# Minibinder variants against a Paramecium jacalin-type lectin domain-containing protein

The target is a jacalin-type lectin domain-containing protein from Paramecium, possibly one domain of it.

Target sequence: MEGKYLPIGKPQGDDFDDGMIDKISRVKIQYNKQNIVAIGIFYEQRQIYKCHNFCANSLSKFYFYVWEEEFVIEKDDYLQQVSGTYDGIYITSLQFVTYNGQSMHFKASCQGESFNIENYGDTFSSCSGSFDRNGLTSLAFKLMPLNWTDIERISNKILLLSYGHHYPQKYIPQFTQYLNYPLN

Starting binder sequence: SKEEKERLKKEGRETQKERLYLVKQYKKLVKKIKKAKPGSEERKRLEKEKEKTFKAIEEKGERIKELKRMA

All structures here are computed, and the binding effects estimated from them have not been tested experimentally.

## 1. p.Arg13Gln, p.Lys17Trp, p.Val30Leu

In the binder's first helix, Arg13 hydrogen-bonds to the backbone of target Gly121 and Leu146, and Lys17 rests against target Tyr120. Both form salt bridges with target Asp122, while Val30 grazes target Ser162.

Predicted affinity is lower, so the starting design remains the parent. The binder shifts: Gln13 bonds to the target backbone at Leu146 and Trp148, Trp17 meets target Gly121 and Ile151, and Leu30 contacts target Ser162. Losing both salt bridges may outweigh these gains.

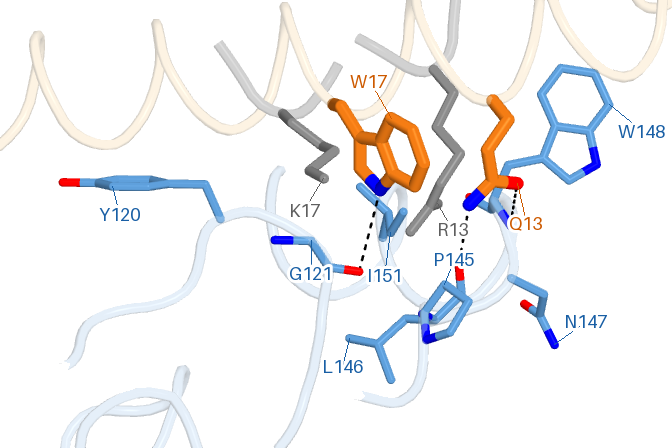
Substitutions p.Arg13Gln and p.Lys17Trp, with old side chains gray, new ones orange, and target residues, including Gly121, Leu146 and Trp148, blue. Here and below, any dashes link polar atoms that lie close in one sampled model; the text follows the consensus of the predictions, so the two can differ.

## 2. p.Tyr21Val

Tyr21, in the binder's first helix, lies against target Tyr120. With valine, predicted affinity is higher, and this variant becomes the parent.

Val21 keeps that contact, and binder Gln16 gains one with target Glu152. A smaller side chain may let the helix settle better, though the contacts do not establish this.

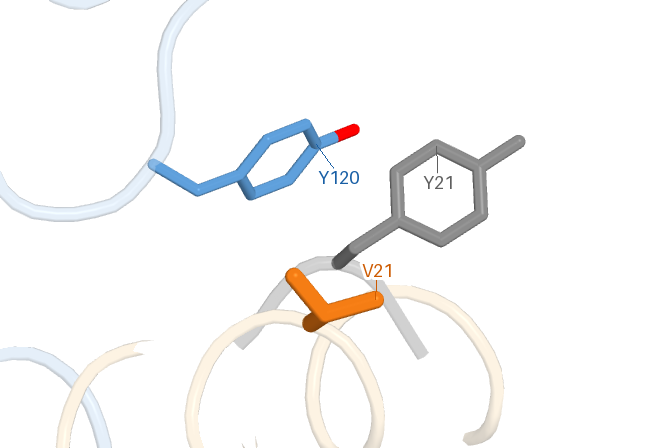
Substitution p.Tyr21Val beside target Tyr120.

## 3. p.Leu20Val

Binder Leu20 sits among target Tyr99, Tyr120, Ile151 and Ser155. Shortening it gives much lower predicted affinity, and the parent stays.

No reliable binding arrangement emerges. Valine probably cannot reach far enough into this largely hydrophobic site.

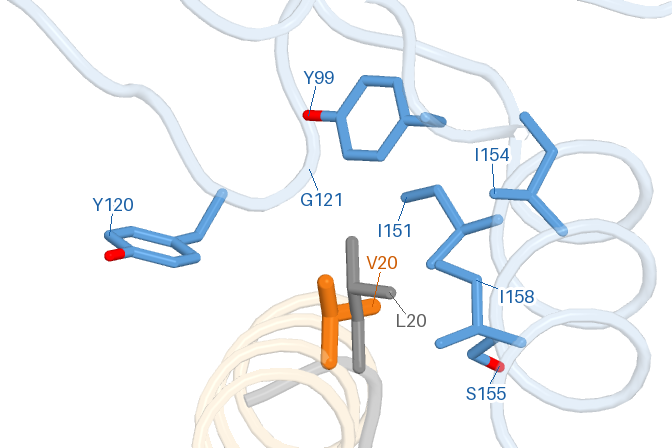
Substitution p.Leu20Val among target Tyr99, Tyr120, Ile151 and Ser155.

## 4. p.Arg13Leu, p.Lys17Arg, p.Arg19Lys

In the current parent, Arg13 and Lys17 only brush the target, around its Trp148 and Asp122 respectively. Binder Arg19 hydrogen-bonds to target Asn156.

The variant is dropped, with far lower predicted affinity and no dependable pose. The shorter lysine might miss target Asn156, but the three effects cannot be separated.

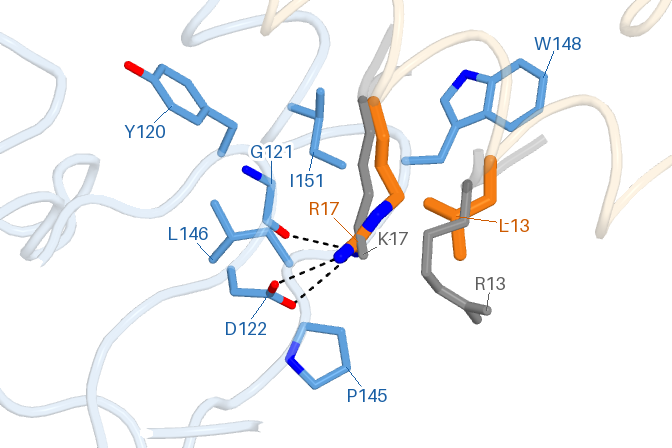
Substitutions p.Lys17Arg and p.Arg13Leu near target Asp122, Trp148 and Ile151.

## 5. p.Lys24Glu, p.Tyr26Leu, p.Leu67Met

Binder Lys24 contacts target Tyr120, and Tyr26 contacts target Leu159 and Tyr163. From the binder's second helix, Leu67 touches target Trp148.

Predicted affinity is essentially unchanged, and the parent is kept. Glu24 adds a hydrogen bond to target Gln80, and binder Lys50 reaches target Tyr163, but Leu26 loses target Leu159 and Met67 makes no lasting contact. Gains and losses may cancel.

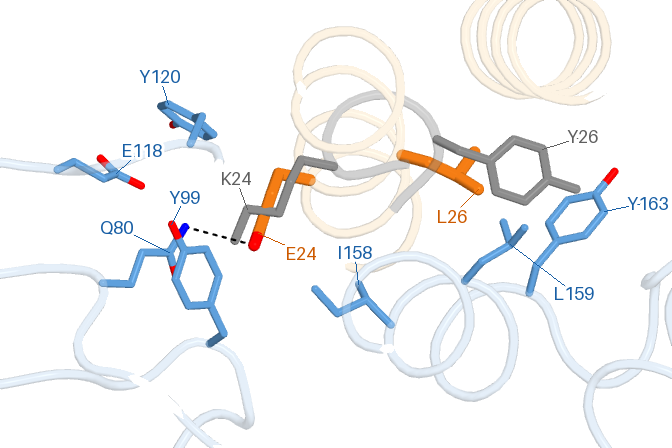
Substitutions p.Lys24Glu and p.Tyr26Leu with target Gln80, Tyr120, Leu159 and Tyr163.

## 6. p.Leu20Ala

Alanine replaces the binder leucine that spans target Tyr99, Tyr120, Ile151 and Ser155. Predicted affinity is much lower, leaving the parent in place.

The binder cannot be placed with confidence. As with valine, too little side chain probably remains to fill the site.

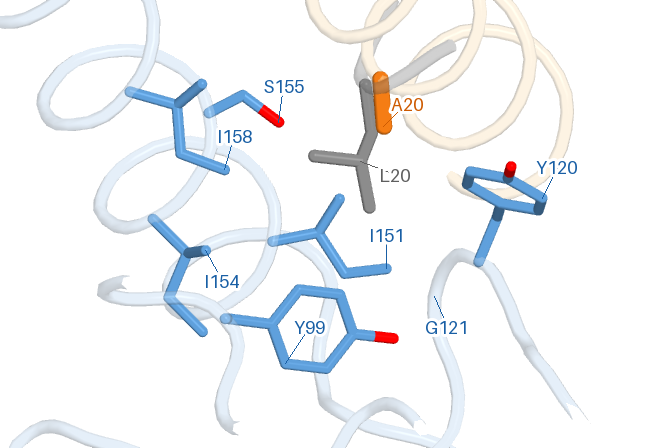
Substitution p.Leu20Ala with target Tyr99, Tyr120, Ile151 and Ser155.

## 7. p.Leu67Arg

Binder Leu67 leans on target Trp148. Arginine gives lower predicted affinity and is not kept.

Arg67 has no stable target contact. Methionine also loses the contact in variant 5 without a net cost, so either the added charge matters here or the accompanying substitutions compensate there.

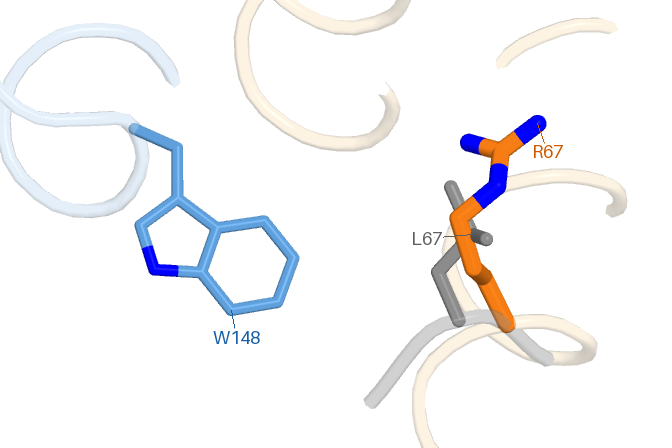
Substitution p.Leu67Arg beside target Trp148.

## 8. p.Val23Leu

Binder Val23 nestles against a target helix at Ser155, Ile158 and Leu159. With one more carbon, predicted affinity is far lower, and the parent stands.

Leu23 touches the same residues, and binder Lys24 gains a salt bridge with target Glu118. However, binder Gln16, Arg19 and Tyr26 lose target Glu152, Asn156 and Leu159, respectively. The extra bulk may wedge the helices apart.

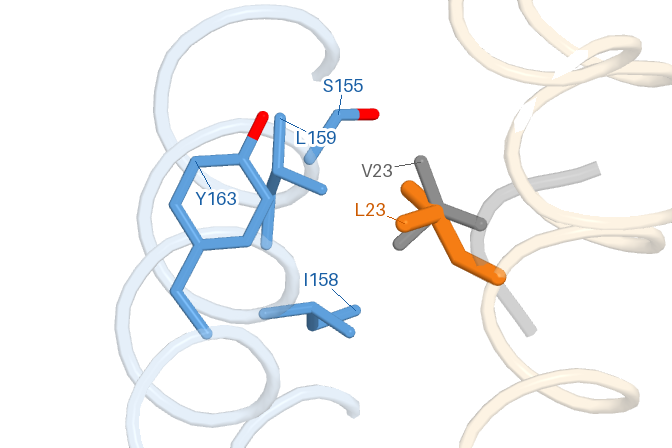
Substitution p.Val23Leu against target Ser155, Ile158 and Leu159.

## 9. p.Tyr26Leu, p.Glu51Trp, p.Leu67Lys

Binder Tyr26 meets target Leu159 and Tyr163, and Leu67 meets target Trp148. Glu51, in the binder's second helix, has no regular target partner.

Much lower predicted affinity rules this variant out, and its placement is uncertain. Since Leu26 is tolerated in variant 5, suspicion falls on bulky Trp51, charged Lys67 or the combination.

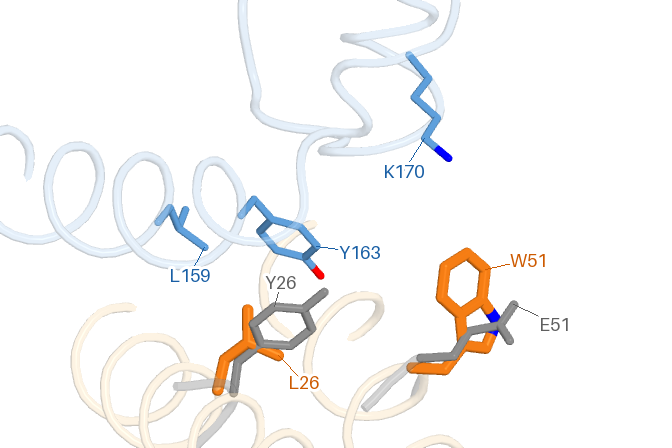
Substitutions p.Tyr26Leu and p.Glu51Trp near target Leu159, Tyr163 and Lys170.

## 10. p.Lys17Glu, p.Val23Gly, p.Glu58Lys

Binder Lys17 skims the target around Asp122, Val23 sits against target Ser155, Ile158 and Leu159, and Glu58 grazes target Tyr171.

Predicted affinity is far lower, so the parent is retained. No trustworthy pose is found. Glycine removes a packing side chain and tends to destabilize helices, although either charge reversal could contribute.

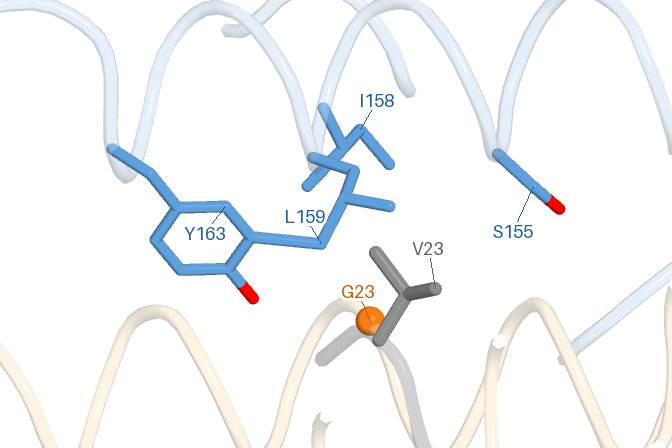
Substitution p.Val23Gly, overlaid on the parent's pose, with target Ser155, Ile158 and Leu159.

## 11. p.Ile64His

Ile64, in the binder's second helix, lightly touches target Glu152. Histidine leaves predicted affinity lower and is discarded.

His64 reaches target Trp148, but binder Lys68 loses its salt bridge with target Glu152. The new ring contact may be worth less than that charge pair.

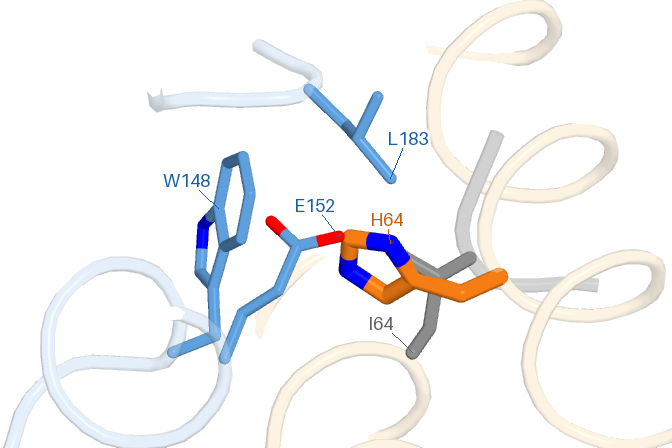
Substitution p.Ile64His near target Trp148, Glu152 and Leu183.

## 12. p.Arg13Ser, p.Val23Ile, p.Lys27Leu

Binder Arg13 brushes the target around Trp148. Binder Val23 contacts target Ser155, Ile158 and Leu159, and Lys27 contacts target Ile158 and Ser162.

The parent stays, as predicted affinity is much lower. Without a reliable pose the cause is unclear, but isoleucine may crowd position 23 as leucine appears to.

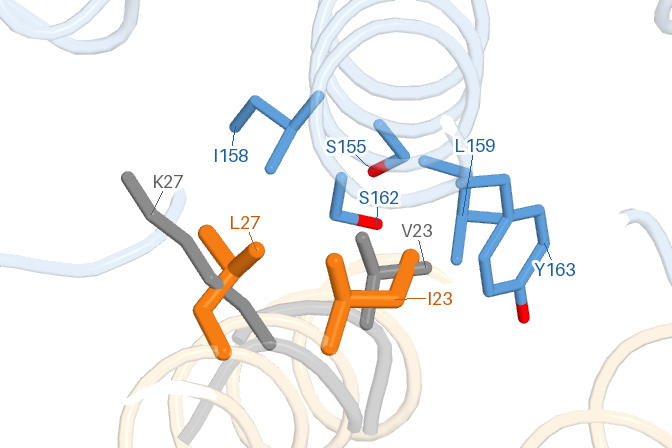
Substitutions p.Val23Ile and p.Lys27Leu along target Ser155, Ile158, Leu159 and Ser162.

## 13. p.Arg13Leu, p.Tyr26Phe, p.Ala71Leu

Binder Arg13 makes only glancing contact with target Leu146, Trp148 and Ile151. Tyr26 rests on target Leu159 and Tyr163, and the binder's terminal Ala71 has no consistent contact.

Predicted affinity is higher, and all three substitutions carry forward. Leu13 and Leu71 both meet target Trp148, while Phe26 keeps its partners and adds target Ser162. Hydrophobic cover for the tryptophan plausibly helps, though no substitution is isolated.

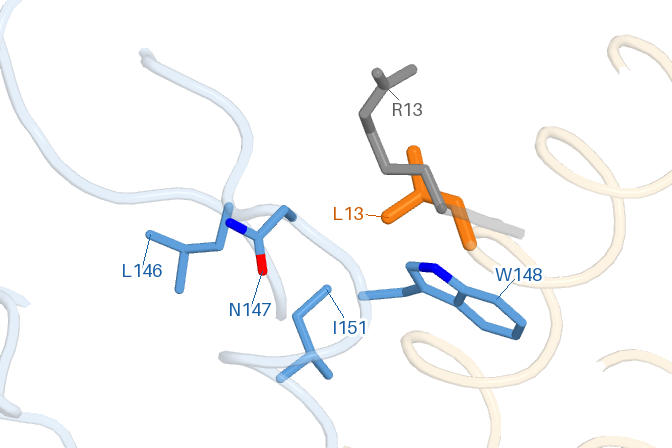
Substitution p.Arg13Leu near target Leu146, Trp148 and Ile151.

## 14. p.Leu20Trp

In this parent, Leu20 touches target Tyr120, Ile151 and Ser155. Predicted affinity is lower with tryptophan, so leucine stays.

Trp20 gains target Gln80 and Tyr99 but loses Ile151. Nearby contacts rearrange: binder Lys17 loses a salt bridge with target Asp122, and binder Lys24 trades target Tyr120 for Glu118. The ring seems too large to fit without disturbing its neighbors.

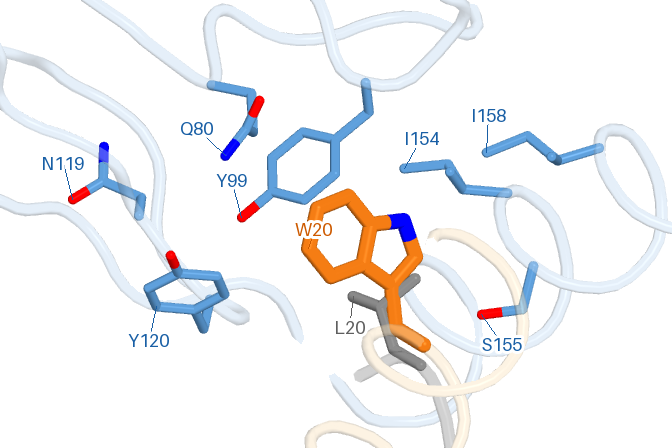
Substitution p.Leu20Trp among target Gln80, Tyr99, Tyr120 and Ser155.

## 15. p.Lys17Arg, p.Leu20Lys, p.Lys27Leu

Binder Lys17 touches target Gly121 and pairs with Asp122. Binder Leu20 contacts target Tyr120, Ile151 and Ser155, and Lys27 lies on target Ile158.

Predicted affinity is far lower, and nothing is carried forward. The model gives no convincing pose. Burying a charge at position 20 is a likely cause, although the other two substitutions also occur in earlier variants that fare badly.

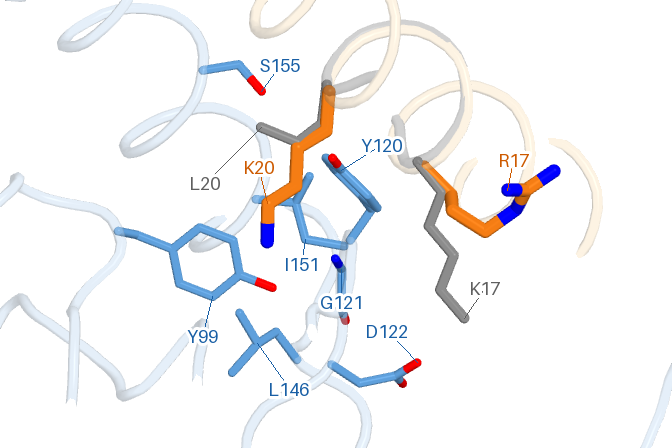
Substitutions p.Leu20Lys and p.Lys17Arg, overlaid on the parent's pose, with target Tyr120, Asp122 and Ile151.

## 16. p.Lys9Gln, p.Lys24Phe, p.Gly61Met

Binder Lys24 touches target Tyr120. Neither Lys9 in the binder's first helix nor Gly61 in its second has a lasting target contact.

This variant has higher predicted affinity and becomes the parent. Phe24 fits among target Gln80, Tyr99, Tyr120 and Ile158, and Met61 reaches target Tyr171 and Phe175. Binder Gln16 gains a hydrogen bond to target Glu152, while Gln9 remains unengaged. Added nonpolar packing at either aromatic patch, or both, probably explains the gain.

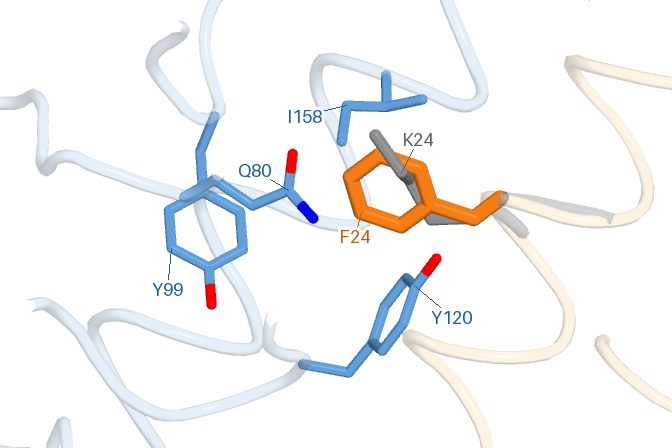
Substitution p.Lys24Phe among target Gln80, Tyr99, Tyr120 and Ile158.

## 17. p.Lys10Ala, p.Glu14Gln, p.Lys28Arg

In the binder's first helix, Lys10 and Glu14 lack steady target partners, and Lys28 only grazes target Tyr120.

Predicted affinity is about the same, and the parent is kept. The replacements are equally uninvolved, which suggests that these positions contribute little.

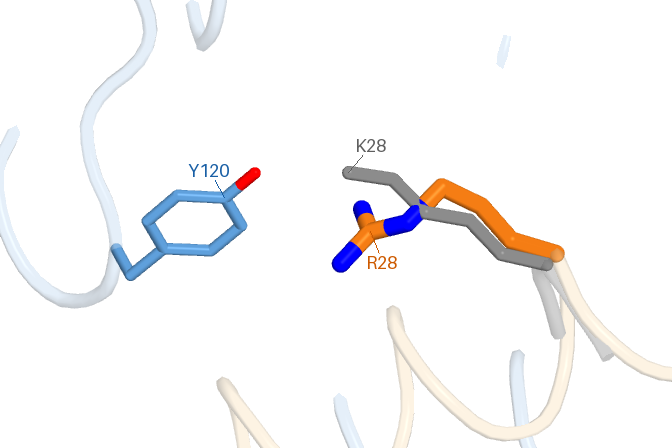
Substitution p.Lys28Arg near target Tyr120.

## The resulting design and what the predictions favor

Variant 16 is the best overall, with far higher predicted affinity than the start and a confidently modeled interface. It carries p.Lys9Gln, p.Arg13Leu, p.Tyr21Val, p.Lys24Phe, p.Tyr26Phe, p.Gly61Met and p.Ala71Leu.

Final binder sequence: SKEEKERLQKEGLETQKERLVLVFQFKKLVKKIKKAKPGSEERKRLEKEKEKTFKAIEEKMERIKELKRML

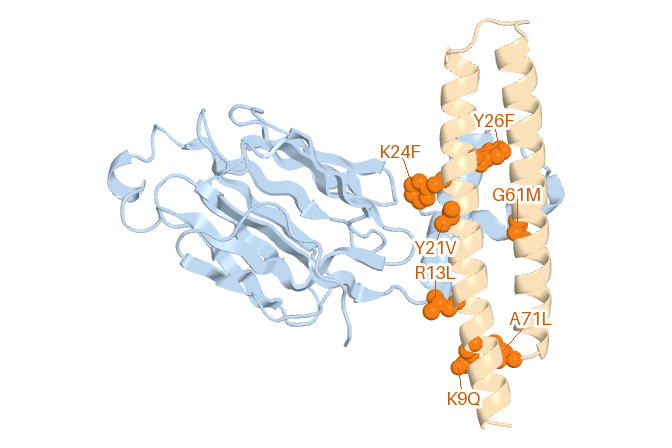
The whole final complex, with the target pale blue, the binder pale orange, and side chains that differ from the start as orange spheres.

The predictions favor a closely fitted hydrophobic center on the binder's first helix: Leu20 against target Tyr120, Ile151 and Ser155, and Val23 against target Ser155, Ile158 and Leu159. Beside them, valine is preferred to tyrosine at position 21.

Around this center they favor nonpolar side chains on the target's aromatic patches, though the evidence comes from combined substitutions. Binder Leu13 and Leu71 cover target Trp148, Phe24 meets target Tyr99 and Tyr120, Phe26 and the unchanged Phe54 meet target Tyr163, and Met61 meets target Tyr171 and Phe175. The polar links from binder Arg19 to target Asn156, and from binder Gln16 and Lys68 to target Glu152, appear worth preserving.

The predictions disfavor shrinking or greatly enlarging binder Leu20, enlarging Val23, and placing histidine at 64 or arginine at 67. A charge at 20 and glycine at 23 also look best avoided, although each appears only alongside other substitutions.